# Tuning a minibinder against ribosomal protein bS6

The starting design is a 63-residue helical minibinder that lies across the β-strands of its target, small ribosomal subunit protein bS6 from an unclassified Nitrospirota bacterium.

Target: MQLYESIFIIRPSLSDDDTNKLIEKMKGLIEKAGATLLILENWGKKKLAYEIKREHRGTFVYLHFKAAGNVVGELEHSYRLEDSVLKFLTVRLEHPPAPKPAAAPMGQAQPQPREFERDRV

Starting binder: MSEKAERILELIGPLYRTMPLREIIEELGDENDPLEVFDALIEYKARLLAEEEARERRRRRRQ

This is the structural model for those sequences.
């Protein structure tokens, strides 16, 4: 299980009701795939906390979750199918990949911090 | 790439490994358009992945 952040941007023209349905769809998708949702924020509804307005720029939705390997692929596939999702970005939260941490080296590499591609060996 | 986008990319580099995306957008979103920050984050990730792939190719050393 690994930690992820995913942000997707919803068309500003989408109604609040349809926006909520889309957010619930994505939440349901990752939870059904076995993810544990830690944070869900609709930045278009957060009152000025992040100074992101939904007007003509779109609604930012933030997901922070713990998931097994292929959940991200399923989530991003769903993003691509949605006409209302303009952009998205998903990253894995990882330890800094410093070969020399400020502390002494651990003697073991971080758990393979990520597979850049499918490991073929 | 615009001069502003390059400046945002420079600010992202040190932060990308030290804080979550949510915080990066909050930190930079006060002085920059949050959408421009988001676009720069997408670009930064793409550059990082390309650099890591190139570095791995070099690290494999001929066997």
């Amino acid at each position: 299980m690994q930690l992820y952040e995913s942000i997707f941007i919803i068309r500003p023209s989408l109604s609040d009701d349809d926006t909520n349905k889309l957010i619930e769809k994505m939440k349901g998708l990752i939870e059904k795939a076995g993810a544990t949702l830690l944070i869900l924020e609709n930045w278009g509804k957060k009152k000025l906390a992040y100074e992101i307005k939904r007007e003509h720029r779109g609604t930012f939705v933030y997901l922070h979750f713990k998931a097994a390997g292929n959940v991200v692929g399923e989530l991003e596939h769903s993003y691509r199918l949605e006409d209302s999702v303009l952009k998205f970005l998903t990253v894995r939260l990882e330890h800094p990949p410093a070969p020399k941490p400020a502390a002494a080296p651990m003697g073991q590499a971080q758990p393979q911090p990520r597979e850049f591609e499918r490991d073929r060996v | 790439m615009s001069e502003k986008a390059e400046r945002i990319l420079e600010l992202i580099g040190p932060l990308y490994r030290t804080m979550p995306l949510r915080e990066i957008i909050e930190e930079l979103g006060d002085e920059n358009d949050p959408l421009e920050v988001f676009d720069a984050l997408i670009e930064y990730k793409a550059r990082l992945l390309a650099e890591e792939e190139a570095r791995e190719r070099r690290r494999r050393r001929r066997q």

The binder's second helix sets Leu21 and Arg22 beside target Glu5, while its third lays Leu35, Phe38 and Ile42 over a largely hydrophobic surface. Each trial alters the template, meaning the best design so far. All structures and binding changes are computer predictions, not laboratory measurements.

## P34E

What if binder Pro34, which starts helix 3 and rests on target Ile52, becomes glutamate? Predicted binding is reduced. Glu34 forms a salt bridge with target Lys46, but the binder shifts and Phe38 loses target Phe60. Proline's rigid ring may help position the helix.

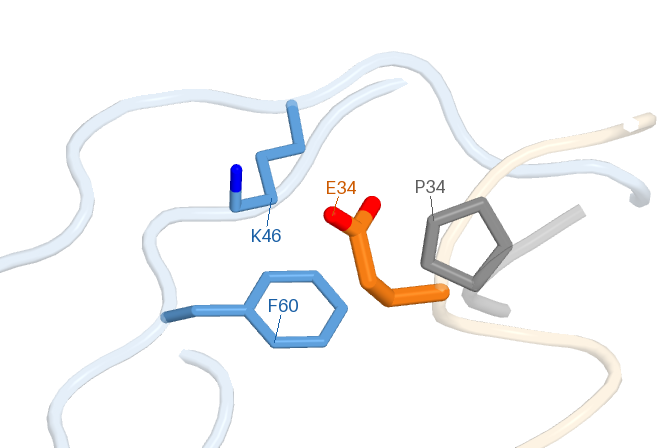
P34E near target Lys46 and Phe60, with the old side chain gray, the new orange and target residues blue. The close-ups each come from a single predicted structure, whose polar contacts are dashed; only those that persist from model to model count as bonds in the text.

## P34A

Can a small, uncharged alanine take that proline's place against target Ile52? This swap also reduces predicted binding. Ala34 only grazes target Ile52 and Phe60, suggesting that proline's shape matters.

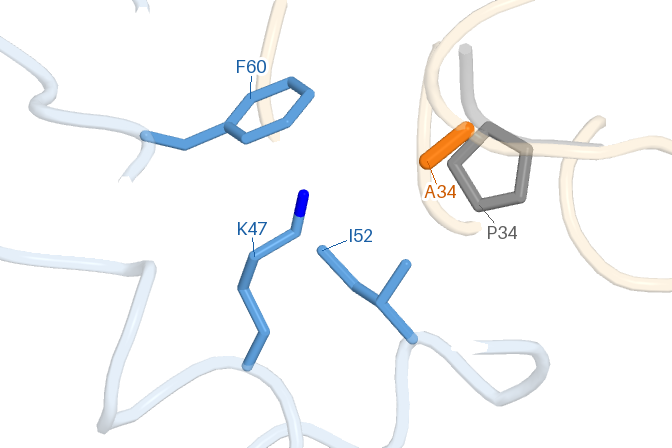
P34A with target Lys47, Ile52 and Phe60.

## R22V/P34D/L49E

Binder Arg22 pairs with target Glu41 and leans on Trp43 and Tyr62, Pro34 meets target Ile52, and Leu49 has no steady partner. What happens when all three change? Predicted binding is sharply reduced. Val22 keeps the aromatic contacts but loses the salt bridge and a backbone hydrogen bond to target Glu5, while Asp34 pairs with target Lys46. Losing arginine's polar links probably hurts, though no swap is isolated.

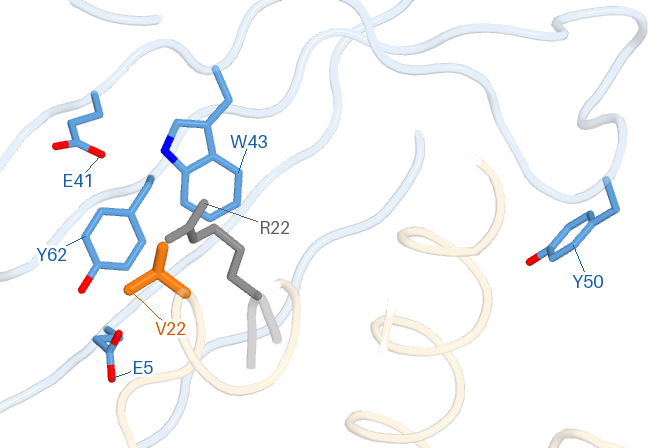
R22V with target Glu5, Glu41, Trp43, Tyr50 and Tyr62.

## L21Y/P34S/E52R

Binder Leu21 nestles among target Glu5, Ile7, Leu89 and Val91, Pro34 rests on target Ile52, and Glu52 is unengaged. How do tyrosine, serine and arginine fare? They greatly reduce predicted binding, and no reliable placement emerges. Tyrosine may be too bulky for leucine's niche, but the proline is gone too.

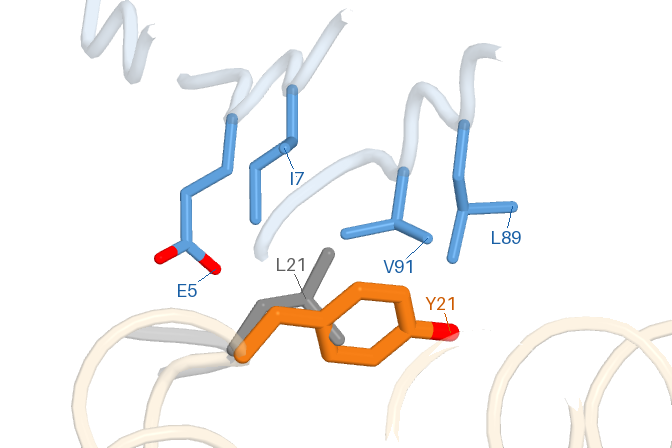
L21Y laid onto the template's pose, with target Glu5, Ile7, Leu89 and Val91.

## L35I/L41E

What about swapping binder Leu35, which touches target Phe60 and Lys87, and Leu41, which brushes target Leu89? Predicted binding is severely reduced, leaving the binder's position uncertain. Isoleucine's branching near the backbone could spoil the fit, or glutamate's charge could clash with its greasy surroundings.

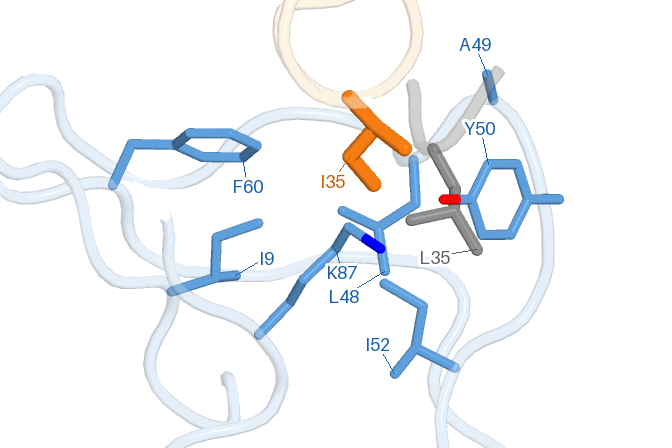
L35I among target residues including Ile9, Ile52, Phe60 and Lys87.

## P20S

Binder Pro20, in the loop before helix 2, just reaches target Glu5. What does serine do here? Predicted binding is improved, and this design becomes the template. Ser20 touches Glu5 just as lightly, so contacts do not explain the gain. A more flexible loop may let the binder settle differently.

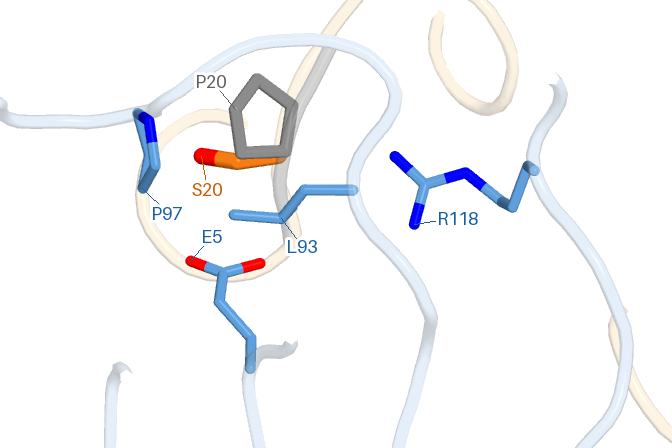
P20S with target Glu5, Leu93, Pro97 and Arg118.

## D33S/E52R

Binder Asp33, in the loop before helix 3, forms a salt bridge with target Arg57, while Glu52 has no partner. How do serine and arginine compare? The pair reduces predicted binding. Neither new residue holds on to the target, making the lost bridge the likelier cause.

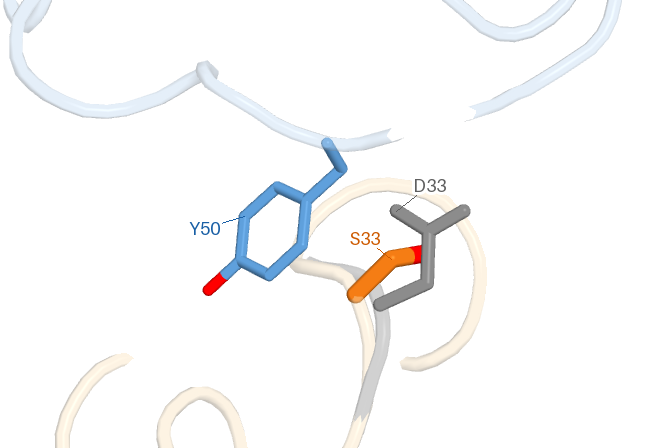
D33S near target Tyr50.

## D33E

Can glutamate, with the same charge, stand in for binder Asp33 opposite target Arg57? Predicted binding is again reduced. The bridge disappears, and binder Pro34 leaves target Ile52. Aspartate's shorter length seems to matter as well as its charge.

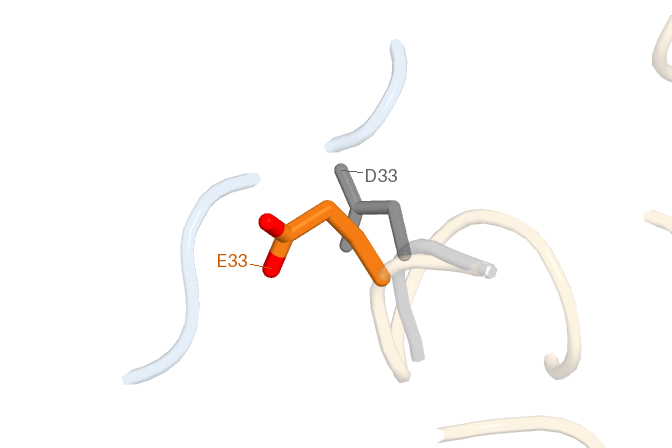
D33E, with no target residue close enough to be drawn.

## D30E/F38L/L41T

Binder Phe38 spans target Ile7, Ile9, Phe60 and Lys87 through Leu89. Leu41 skims target Leu89, and Asp30 is unengaged. What follows from changing all three? The result is heavily reduced predicted binding. Thr41 meets target Leu89 and Glu30 stays free, but Leu38 loses target Ile7, Phe60 and Phe88, and the Asp33 bridge breaks. Leucine probably underfills the ring's space, though the other swaps may contribute.

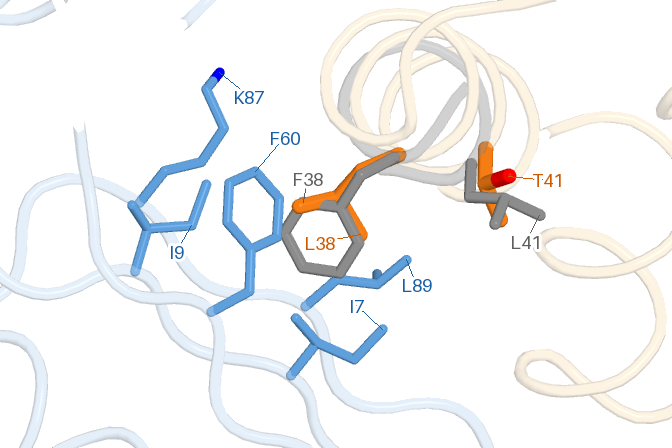
F38L and L41T with target Ile7, Ile9, Phe60, Lys87 and Leu89.

## M19K/L49I

Neither binder Met19, in the first loop, nor Leu49, in helix 3, steadily touches the target. Does replacing them matter? Predicted binding is essentially unchanged, so the template stays. Lys19 merely brushes target Arg114 and Ile49 finds no partner, consistent with peripheral positions.

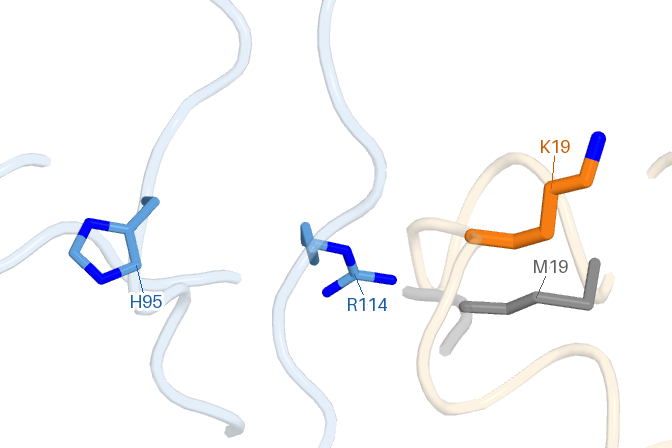
M19K with target His95 and Arg114.

## E52D

What if the unengaged binder Glu52, in helix 3, is shortened to aspartate? Predicted binding holds about level, and the swap is not kept. Asp52 also stays free, and a new hydrogen bond from binder Glu23 to the backbone of target Ala98 brings no evident benefit.

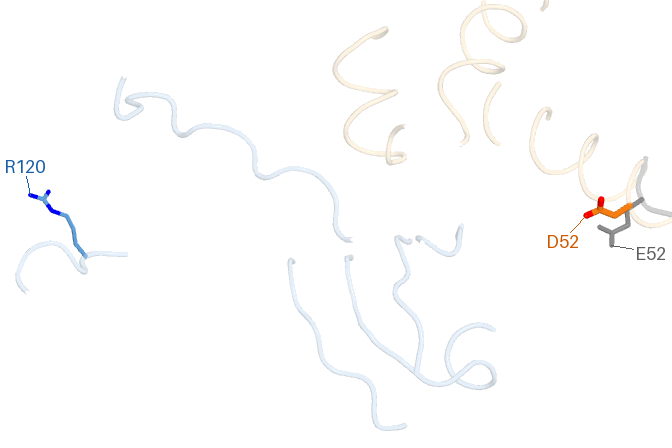
E52D near target Arg120.

## I12V/Y16M

In helix 1, binder Tyr16 now lies against target Arg118, while Ile12 has no target partner. How do methionine and valine serve? Together they reduce predicted binding. Met16 only grazes target Val91, and Val12 stays free. The flat aromatic ring may suit arginine better, or valine may loosen the binder's own packing.

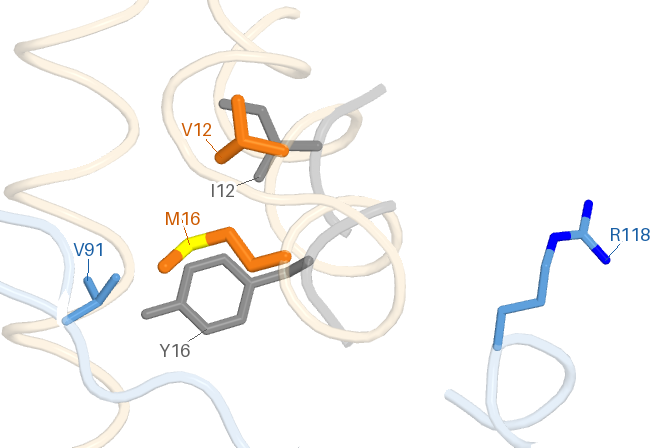
Y16M and I12V with target Val91 and Arg118.

## M19H/E52K

What do histidine and lysine bring in place of binder Met19 and Glu52, both without steady target contacts? They improve predicted binding, and both enter the template. His19 and Tyr16 make backbone hydrogen bonds with target Arg120, and binder Lys45 meets target Val121, while Lys52 stays free. Engaging the target's tail may explain the gain, but neither swap can be credited alone.

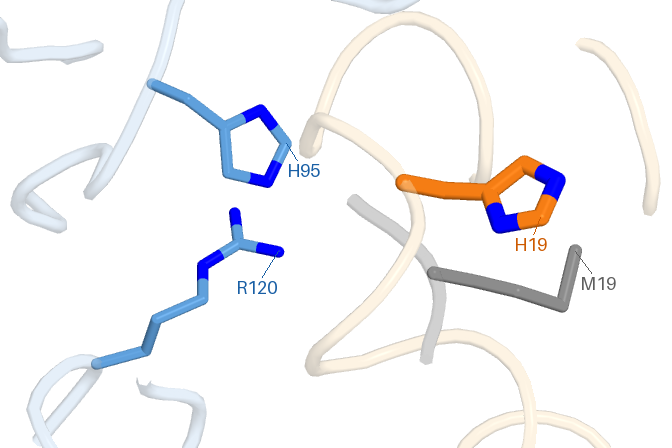
M19H with target His95 and Arg120.

## E26A/I42M/Y44Q

Binder Ile42 sits against target Leu89, while Glu26 and Tyr44 currently lack steady partners. What comes of swapping the three together? Predicted binding is improved, and all three are carried forward. Met42 reaches both target Lys87 and Leu89, whereas Ala26 and Gln44 stay unengaged. Methionine's longer, flexible chain plausibly covers this surface better, though it is not tested alone.

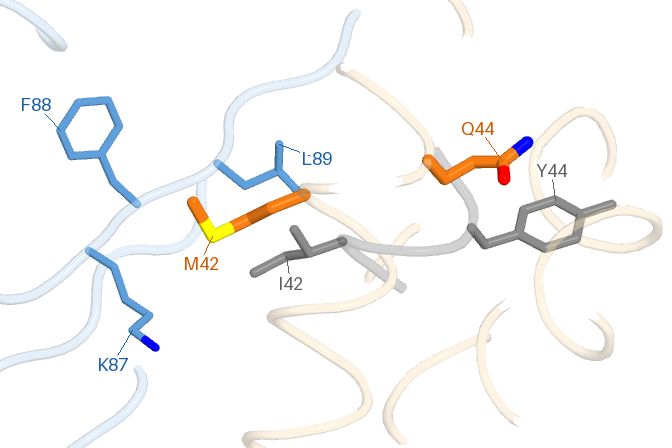
I42M and Y44Q with target Lys87, Phe88 and Leu89.

## E23A

Binder Glu23, in helix 2, makes only glancing contact with target Lys100. What does trimming it to alanine do? Predicted binding is strongly reduced. Ala23 has no partner, the binder moves, and its Leu35 loses target Phe60. Charge attraction may play a part, but so faint a contact hardly explains the size of the drop.

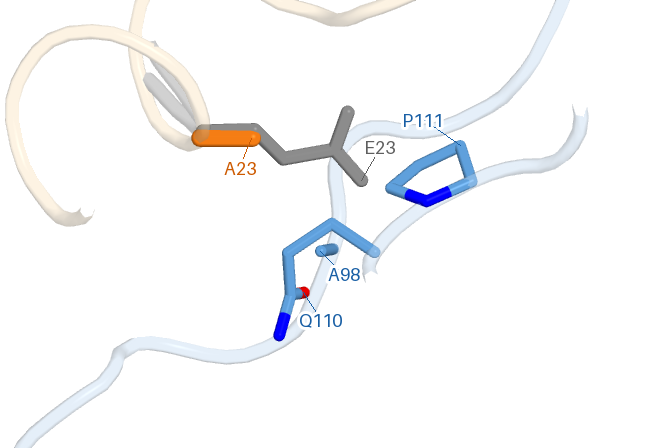
E23A with target Ala98, Gln110 and Pro111.

## E6R/L15M/P34F

Binder Pro34 now lightly touches target Glu55 and Phe60, while Glu6 and Leu15 in helix 1 are unengaged. How do swaps at these three sites fare? Predicted binding is greatly reduced, and the template stays. Arg6 and Met15 remain free, while Phe34 meets target Lys46 and Phe60. Binder Asp33 and Leu35 both lose target Arg57, and Leu35 loses Phe60. Replacing proline probably displaces these neighbors, although the other swaps may share the blame.

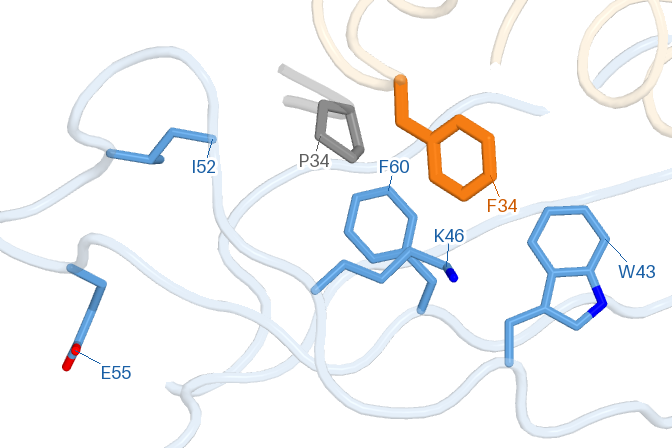
P34F with target Trp43, Lys46, Ile52, Glu55 and Phe60.

## What this target wants

The best design carries M19H/P20S/E26A/I42M/Y44Q/E52K. Its predicted binding is greatly improved over the start, and its interface is modelled with confidence.

Final binder: MSEKAERILELIGPLYRTHSLREIIAELGDENDPLEVFDALMEQKARLLAEKEARERRRRRRQ

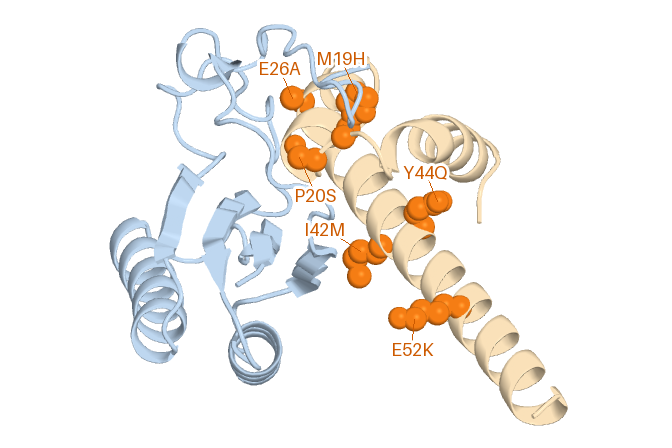
The final complex, with the target pale blue, the binder pale orange and side chains that differ from the start as orange spheres.

The predictions favor hydrophobic coverage of the target's strands: a large aromatic ring at binder position 38, leucines at 21 and 35, Ile25 against target Trp43, and probably a long, flexible chain at 42.

Around this core, they favor complementary charges, with binder Arg22 facing target Glu41, Asp33 facing Arg57, and Asp39 facing Lys87. Binder Lys45 adds a hydrogen bond to the backbone of target Thr90. Ile25, Asp39 and Lys45 are never varied, so their roles rest on modelled contacts alone.

The predictions also favor serine over proline at binder position 20, but proline at 34, where every variant fares worse, even those gaining a salt bridge. They argue against lengthening Asp33 or trimming Glu23 to alanine and, less certainly because those swaps come in groups, against shrinking Phe38, enlarging Leu21 or removing Arg22's charge.